The target is the REase AHJR-like domain-containing protein from Syntrophomonadaceae bacterium.

Target sequence: MTGFVYYTILCRMIKKYQSQGYEIVTGKHPDYPDDIDHLLHSYRPDLVAHRNGSYLICDVETVETIDMNETIKHWELISNSKYSLDVALPINCYEHARSVAQKHQIQVLNWWKVLI

Starting binder: QTERERRRARKREKLRAFARLVEIFLRMQDKLNGEGDEDGDDSDVDEEAEAYLQKLEKELERFFEEIEQ

Predicted complex (target, then binder):
């Protein structure tokens, strides 16, 4: 899997959140601001959406990244914060990713299973 | 502007072009996967469109890799 897969998932989630009335605060996409407020200080999220005073952080994962220790550390950081955690990933990674999150007691608000 | 700043600006401009092409790709993919109201009267046209999308996907992957070099 290439960085193309990461970017396509990111683009689909931007459109999805905008269709739900969210504003995209920051993201790893050229049309959106870099991490303006340093919401998590030591970590730059893939995508941050905001609506009505609530922030939603979407972590974008691929087959290559789902088992990395950094992924789990980022999920723990977000789930222990005041922000909600969404995870977006290829549909064929979902069952494994859900198992990993359960093992580490990570609360994910929405799983976005993206068809690649 | 320094040379480093000029290189970053060119890269960002290429990424914007890439993002526009990805939007077109995803819109076409959505039509093939039945995001619209069209139904199953689309046999040969779907095959040609699917082949075109596969070719476009490969070209976009190469374009992204060139940007990231």
């Amino acid at each position: 899997m290439t960085g193309f897969v990461y970017y396509t998932i990111l683009c689909r989630m931007i459109k999805k959140y905008q269709s739900q009335g969210y504003e995209i605060v920051t993201g790893k996409h050229p049309d959106y601001p870099d991490d303006i407020d340093h919401l998590l200080h030591s970590y730059r999220p893939d995508l941050v959406a905001h609506r009505n005073g609530s922030y939603l952080i979407c972590d974008v994962e691929t087959v290559e990244t789902i088992d990395m220790n950094e992924t789990i550390k980022h999920w723990e950081l977000i789930s222990n914060s005041k922000y909600s955690l969404d995870v977006a990933l290829p549909i064929n990674c979902y069952e494994h990713a859900r198992s990993v999150a359960q093992k580490h007691q990570i609360q994910v608000l929405n799983w976005w299973k993206v068809l690649i | 502007q320094t040379e480093r700043e000029r290189r970053r600006a060119r890269k960002r401009e290429k990424l914007r072009a890439f993002a526009r092409l990805v939007e077109i790709f995803l819109r076409m993919q959505d039509k093939l996967n039945g995001e619209g109201d069209e139904d199953g009267d689309d046999s040969d046209v779907d095959e040609e469109a699917e082949a075109y999308l596969q070719k476009l996907e490969k070209e976009l992957e190469r374009f992204f890799e060139e940007i990231e070099q």

Every structure and every effect on binding described here is computed; none has been measured at the bench.

### Variant 1: isoleucine in place of Leu26

A change is made to the binder: isoleucine in place of Leu26, in the first helix. The predicted outcome for binding is an improvement. Leu26 packs against the target's Arg12; Ile26 keeps that contact and adds the target's Thr8, which the binder's Val22 now reaches as well. The binder's Arg12 also gains a salt bridge with the target's Asp34. The two side chains are equal in size, so the branching of isoleucine probably suits this surface better. Ile26 is carried forward.

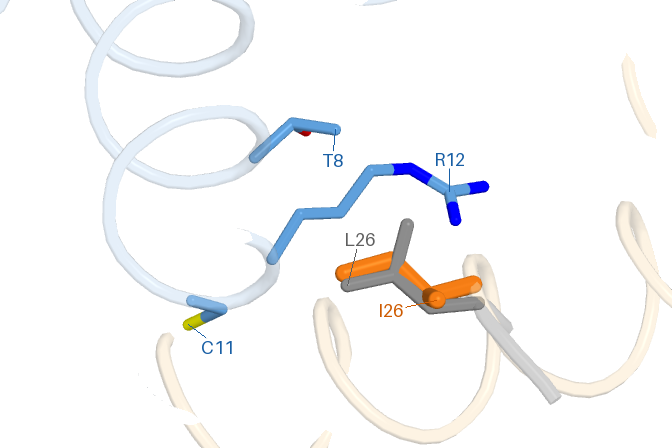
Isoleucine in place of Leu26, with the old side chain in gray, the new one in orange and the target's Thr8, Cys11 and Arg12 in blue. Here and below, any dashes link polar atoms that lie close in one sampled model; the discussion ignores those that don't recur across predictions.

### Variant 2: tryptophan in place of Arg16, lysine in place of Arg20

The variant with tryptophan in place of Arg16 and lysine in place of Arg20, both in the first helix, is likely to bind the target far less avidly than the running best. Arg16 lies on the target's Pro30 and forms a salt bridge with its Asp31. Trp16 still covers Pro30 but offers Asp31 only a hydrogen bond, while Lys20 keeps the salt bridge that Arg20 makes with Asp31. The lost positive charge at position 16 may be the main cost, though the paired replacements are not separated. Neither is kept.

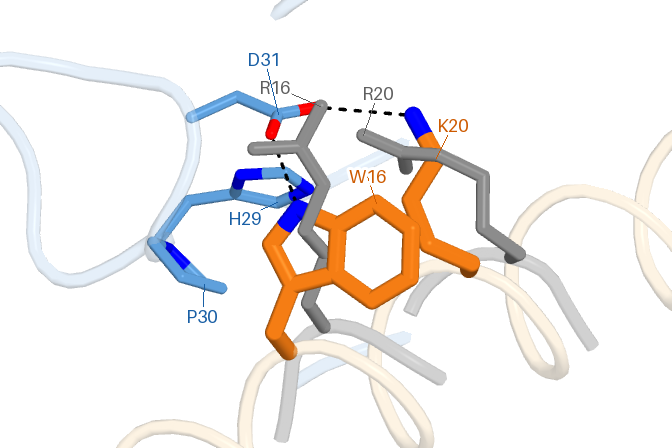
Tryptophan in place of Arg16 and lysine in place of Arg20, near the target's His29, Pro30 and Asp31.

### Variant 3: glutamine in place of Phe64

Checked in silico, glutamine in place of Phe64, in the second helix, looks like a severe binder downgrade. Phe64 packs against the target's Gly3 and Tyr7; Gln64 holds Gly3 but loses Tyr7. The binder's Ala19 picks up a contact with Tyr7, which evidently does not compensate in the model. A polar side chain is probably a poor substitute for an aromatic one beside Tyr7. Phe64 stays.

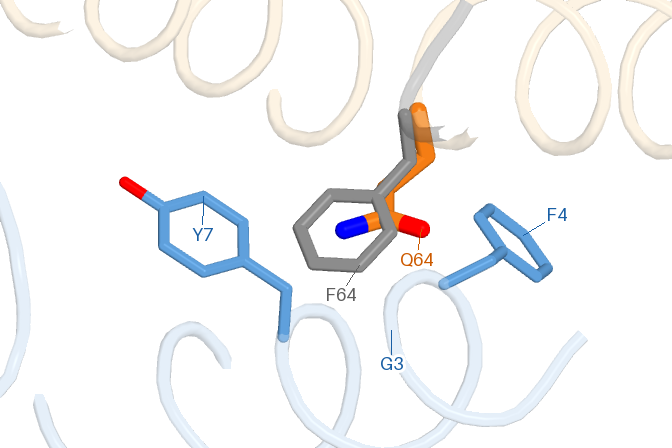
Glutamine in place of Phe64, with the target's Gly3, Phe4 and Tyr7.

### Variant 4: tryptophan in place of Gln29 and of Glu57

The form of the binder with tryptophan in place of both Gln29 and Glu57 is predicted to grip the target far less tightly. In the running best, Gln29, in the first helix, hydrogen-bonds to the target's Arg12, and Glu57, in the second, packs on the target's Phe4. The model cannot place the new side chains reliably, so there are no new contacts to interpret. Two bulky residues may simply be too large here, but their shares of the loss are unknown. The running best is unchanged.

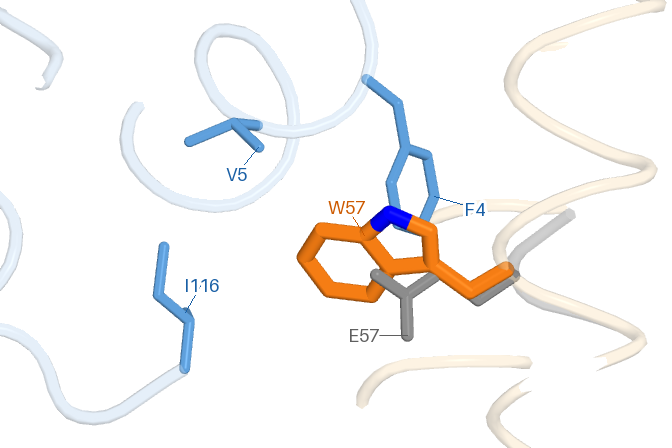
Tryptophan in place of Glu57, with the target's Phe4, Val5 and Ile116.

### Variant 5: tyrosine in place of Arg12, methionine in place of Gln29

A change is made to the binder: tyrosine in place of Arg12 and methionine in place of Gln29, both in the first helix. The predicted outcome for binding is a steep decline. The binder's Arg12 packs on the target's Pro30 and pairs with its Asp34, while Gln29 hydrogen-bonds to the target's Arg12. Neither new side chain is placed with confidence. Tyrosine cannot supply arginine's positive charge, nor methionine glutamine's hydrogen bonding, which may explain the loss without dividing it. Both originals remain.

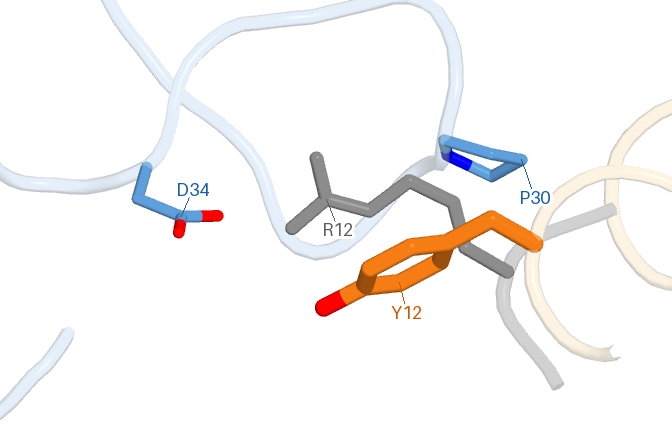
Tyrosine in place of the binder's Arg12, with the target's Pro30 and Asp34.

### Variant 6: isoleucine in place of Glu61

The variant with isoleucine in place of Glu61, in the second helix, is likely to bind the target about as well as the running best. Glu61 lies against the target's Met1 and Phe4; Ile61 gives up Met1 and keeps Phe4. A greasy side chain suits Phe4 well, and that may offset the lost contact. With no predicted gain, Glu61 stays in the running best.

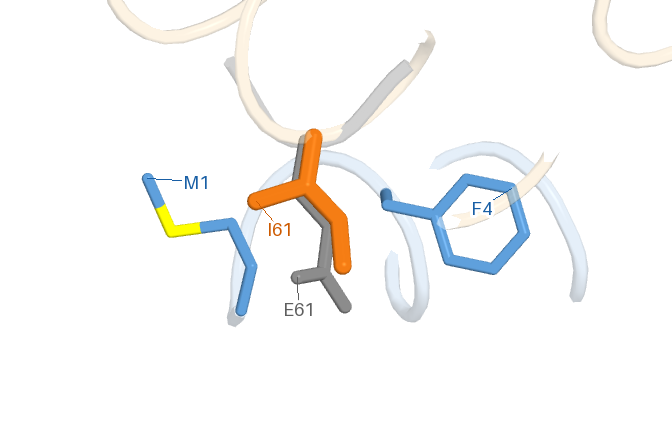
Isoleucine in place of Glu61, with the target's Met1 and Phe4.

### Variant 7: threonine in place of Phe64

Checked in silico, threonine in place of Phe64 looks like a severe binder downgrade. Thr64 still meets Gly3 and adds a contact with the target's Phe4, but loses Tyr7. The binder's Glu23 also moves away from the target's Asp31, a like charge, and even that relief does not rescue the variant. Threonine is probably too small to replace the broad phenylalanine ring. Phe64 is retained.

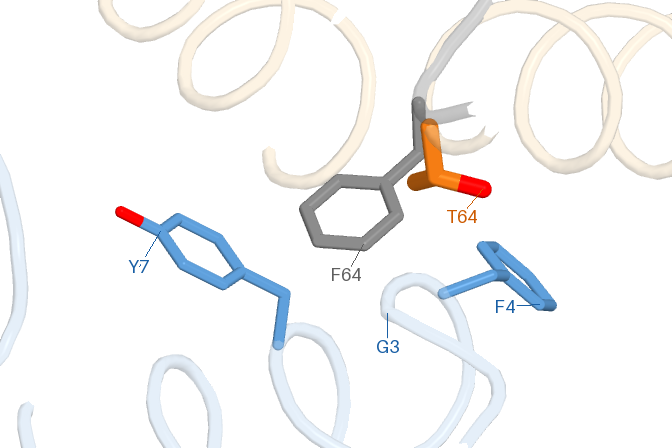
Threonine in place of Phe64, with the target's Gly3, Phe4 and Tyr7.

### Variant 8: aspartate in place of Glu57

The form of the binder with aspartate in place of Glu57 is predicted to grip the target far less tightly. The charge is the same, the side chain is one carbon shorter, and the contact with the target's Phe4 survives. Elsewhere, the binder's Arg12 loses its salt bridge with Asp34. The shorter reach may matter, but these contacts do not fully account for so large a loss. Glu57 stays.

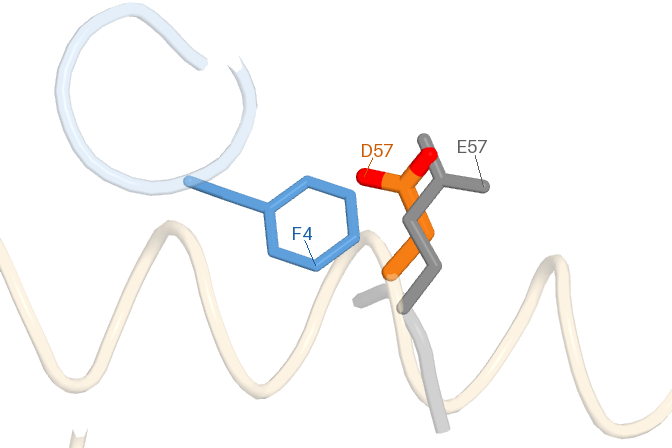
Aspartate in place of Glu57, with the target's Phe4.

### Variant 9: tyrosine in place of Glu61

A change is made to the binder: tyrosine in place of Glu61. The predicted outcome for binding is a decline. Glu61 rests against the target's Met1 and Phe4, whereas Tyr61 makes only a marginal contact with Phe4 and none with Met1. The larger, rigid ring probably fits poorly in this space. Glu61 remains in place.

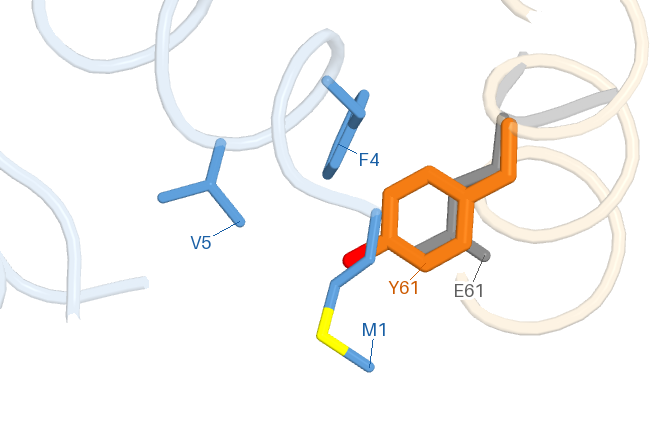
Tyrosine in place of Glu61, with the target's Met1, Phe4 and Val5.

### Variant 10: leucine in place of Ala19, tyrosine in place of Phe25

The variant with leucine in place of Ala19 and tyrosine in place of Phe25, both in the first helix, is likely to bind the target more avidly than the running best. Ala19 touches only the target's Pro30; Leu19 also reaches its Tyr7 and His29. Tyr25 packs on the target's Phe4 as Phe25 does. The binder's Arg12 loses its salt bridge with Asp34, apparently a tolerable price. Leucine's extra greasy surface is a likely contributor, but the pair is untested apart. Both replacements are carried forward.

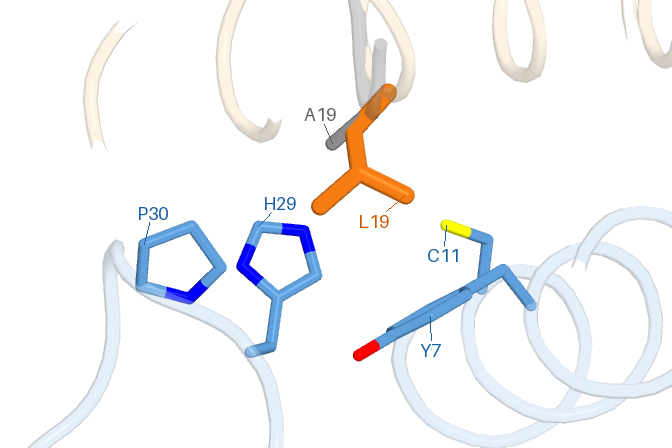
Leucine in place of Ala19, with the target's Tyr7, Cys11, His29 and Pro30.

### Variant 11: arginine in place of Leu15, tyrosine in place of Leu60

Checked in silico, arginine in place of Leu15, in the first helix, with tyrosine in place of Leu60, in the second, looks like a severe binder downgrade. Arg15 keeps Leu15's contacts with the target's Tyr7 and Pro30 and adds a hydrogen bond to Tyr7; Tyr60 still packs on Phe4. The contacts therefore do not explain the loss. Placing a charge in a largely greasy patch may be costly, but the pair leaves this open. Both leucines stay.

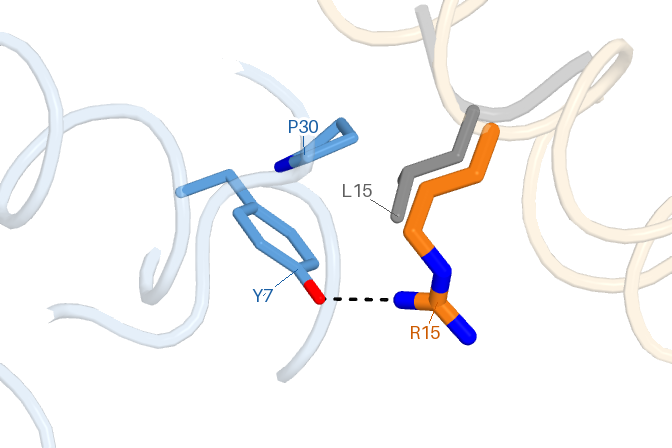
Arginine in place of Leu15, with the target's Tyr7 and Pro30.

### Variant 12: tyrosine in place of Arg12, glutamate in place of Asp30

The form of the binder with tyrosine in place of Arg12 and glutamate in place of Asp30, both in the first helix, is predicted to grip the target far less tightly. The binder's Arg12 packs on Pro30 and hydrogen-bonds to that residue's backbone; Tyr12 only grazes it. Glu30 trades Asp30's salt bridge with the target's Arg12 for one with its Lys15. Since a salt bridge persists at position 30, the weakened hold on Pro30 is the likelier cause, though not an isolated one. Neither replacement is kept.

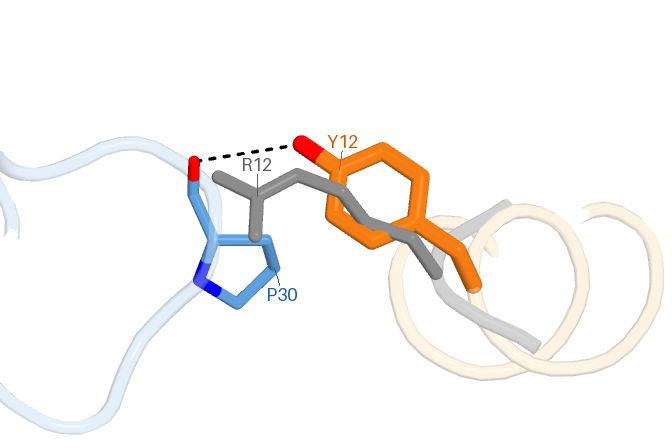
Tyrosine in place of the binder's Arg12, with the target's Pro30.

### Variant 13: tryptophan in place of Phe18

A change is made to the binder: tryptophan in place of Phe18, in the first helix. The predicted outcome for binding is no real change. Phe18 packs on the target's Tyr7; Trp18 does too, and adds Phe4. Against that, Val22 loses Thr8, and Glu23 comes near Asp31, a like charge. These small gains and losses may cancel. Phe18 stays in the running best.

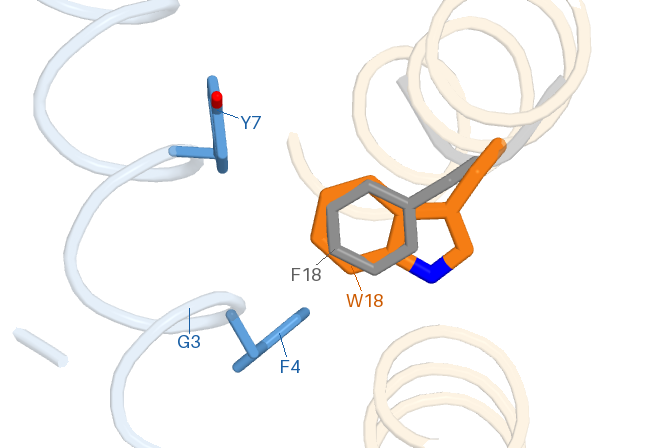
Tryptophan in place of Phe18, with the target's Gly3, Phe4 and Tyr7.

### Variant 14: leucine in place of Tyr25

The variant with leucine in place of Tyr25 is likely to bind the target less avidly than the running best. Tyr25 packs on the target's Phe4, and Leu25 has no lasting contact with the target. Nearby, Leu15 loses Pro30, and both Val22 and Ile26 lose Thr8, while Val22 and Glu23 gain Cys11 and Glu23 gains a hydrogen bond to His29. Leucine lacks the aromatic ring that probably suits Phe4. Tyr25 is retained.

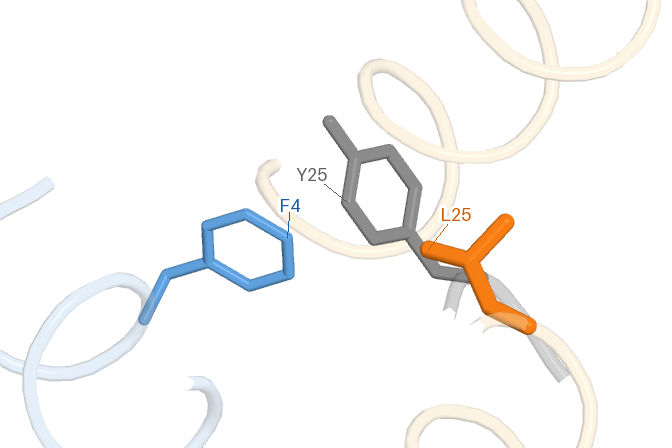
Leucine in place of Tyr25, with the target's Phe4.

### Variant 15: phenylalanine in place of Leu60, serine in place of Phe64

Checked in silico, phenylalanine in place of Leu60 with serine in place of Phe64, both in the second helix, looks like a binder downgrade. Phe60 packs on the target's Phe4 as Leu60 does, but Ser64 abandons both Gly3 and Tyr7. A new salt bridge from the binder's Arg12 to Asp34 and a hydrogen bond from Gln29 to the backbone of Leu115 do not make up the difference. Serine is probably too small and polar for this site, though the pair is not separated. The running best stands.

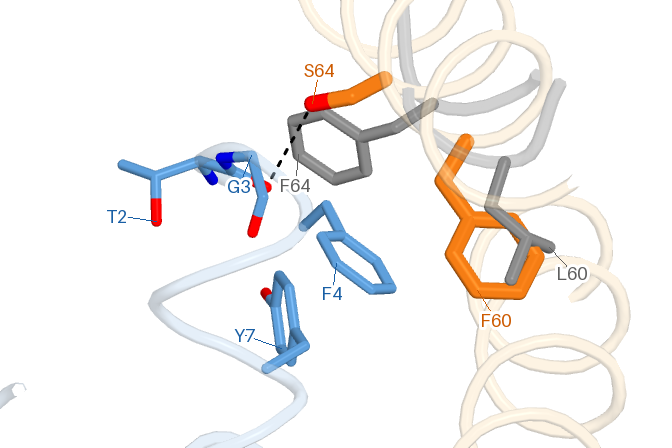
Phenylalanine in place of Leu60 and serine in place of Phe64, with the target's Thr2, Gly3, Phe4 and Tyr7.

### Variant 16: histidine in place of Arg16, methionine in place of Phe18

The form of the binder with histidine in place of Arg16 and methionine in place of Phe18 is predicted to grip the target less tightly. His16 still packs on Pro30 but has a hydrogen bond to Asp31 where Arg16 has a salt bridge. Met18 loses Phe18's contact with Tyr7. A weaker charge interaction and a missing aromatic ring could each contribute; the pair does not say how much. Arg16 and Phe18 both stay.

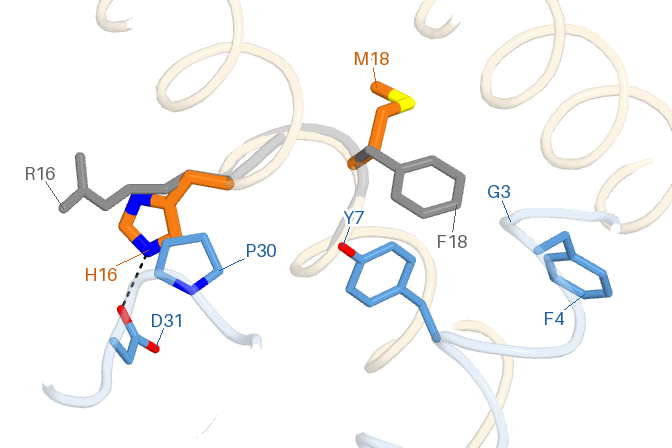
Histidine in place of Arg16 and methionine in place of Phe18, with the target's Gly3, Phe4, Tyr7, Pro30 and Asp31.

### Variant 17: lysine in place of Glu57, isoleucine in place of Glu61

A change is made to the binder: lysine in place of Glu57 and isoleucine in place of Glu61, both in the second helix. The predicted outcome for binding is an improvement. Both new side chains pack on the target's Phe4, as the glutamates do, and Gln29 gains a hydrogen bond to the backbone of Ile116. Ile61 alone made little predicted difference in an earlier background, so Lys57 may matter more, or the combination may. Removing two negative charges beside a greasy residue is a plausible benefit. Both replacements are carried forward.

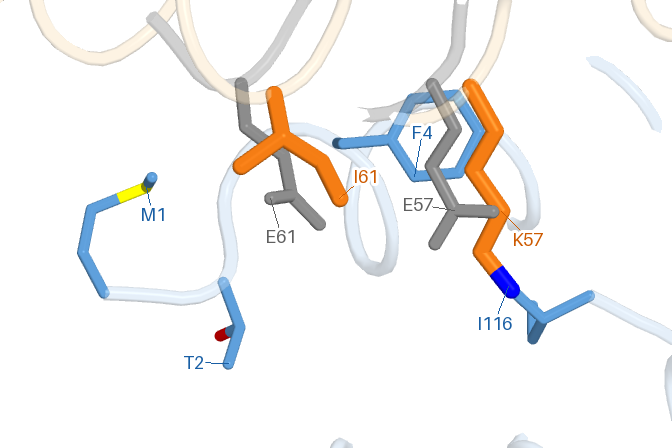
Lysine in place of Glu57 and isoleucine in place of Glu61, with the target's Met1, Thr2, Phe4 and Ile116.

### Variant 18: arginine in place of Lys11

The variant with arginine in place of Lys11, in the first helix, is likely to bind the target about as well as the running best. Neither side chain has a lasting contact with the target, and the positive charge is unchanged, so little difference is to be expected. Lys11 stays.

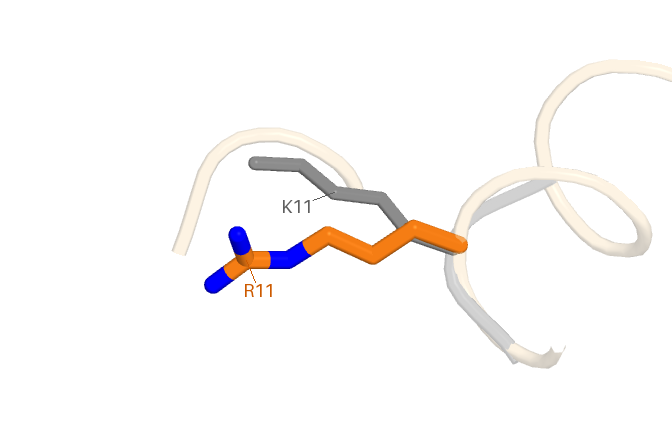
Arginine in place of Lys11, with no target residue close enough to be drawn.

### The overall best design

The overall best is the design from variant 17, carrying Leu19, Tyr25, Ile26, Lys57 and Ile61. It is predicted to bind far better than the starting binder.

Final binder: QTERERRRARKREKLRAFLRLVEIYIRMQDKLNGEGDEDGDDSDVDEEAEAYLQKLKKELIRFFEEIEQ

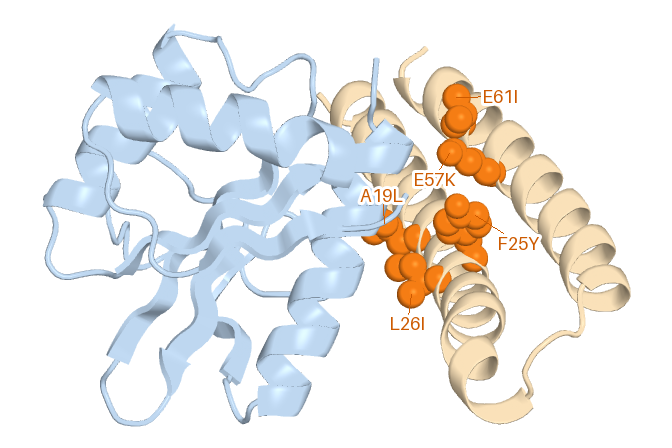
The whole final complex, with the target in pale blue, the binder in pale orange and the side chains that differ from the start as orange spheres.

### What this target wants from a binder

The predictions favor a greasy, partly aromatic face against the target's Phe4 and Tyr7, with charged contacts at its edge. Phe64 is the clearest requirement: glutamine, threonine and serine all lose Tyr7 and all fare worse, although serine came with a second change. Position 18 accepts phenylalanine or tryptophan; methionine there appeared only in a losing pair. At position 25 an aromatic ring is favored over leucine, and at 26 isoleucine over leucine. Leu19 is promising, but its gain is shared with Tyr25.

Toward Pro30 and Asp31, arginine is the safest choice at positions 12 and 16. Every replacement tried there did worse, though always alongside another change. Leucine at 15, and glutamine at 29, are best kept for the same guarded reason.

On the second helix, position 57 seems to want a long side chain: aspartate is strongly disfavored, and lysine succeeds in company with Ile61. Position 61 takes isoleucine but not tyrosine. Leu60 is best left alone, since its replacements were tested only in losing pairs. Position 11, away from the interface, offers little to gain from swapping one positive charge for another. Above all, the predictions advise against small or polar residues at position 64, and against judging a replacement by its surviving contacts alone.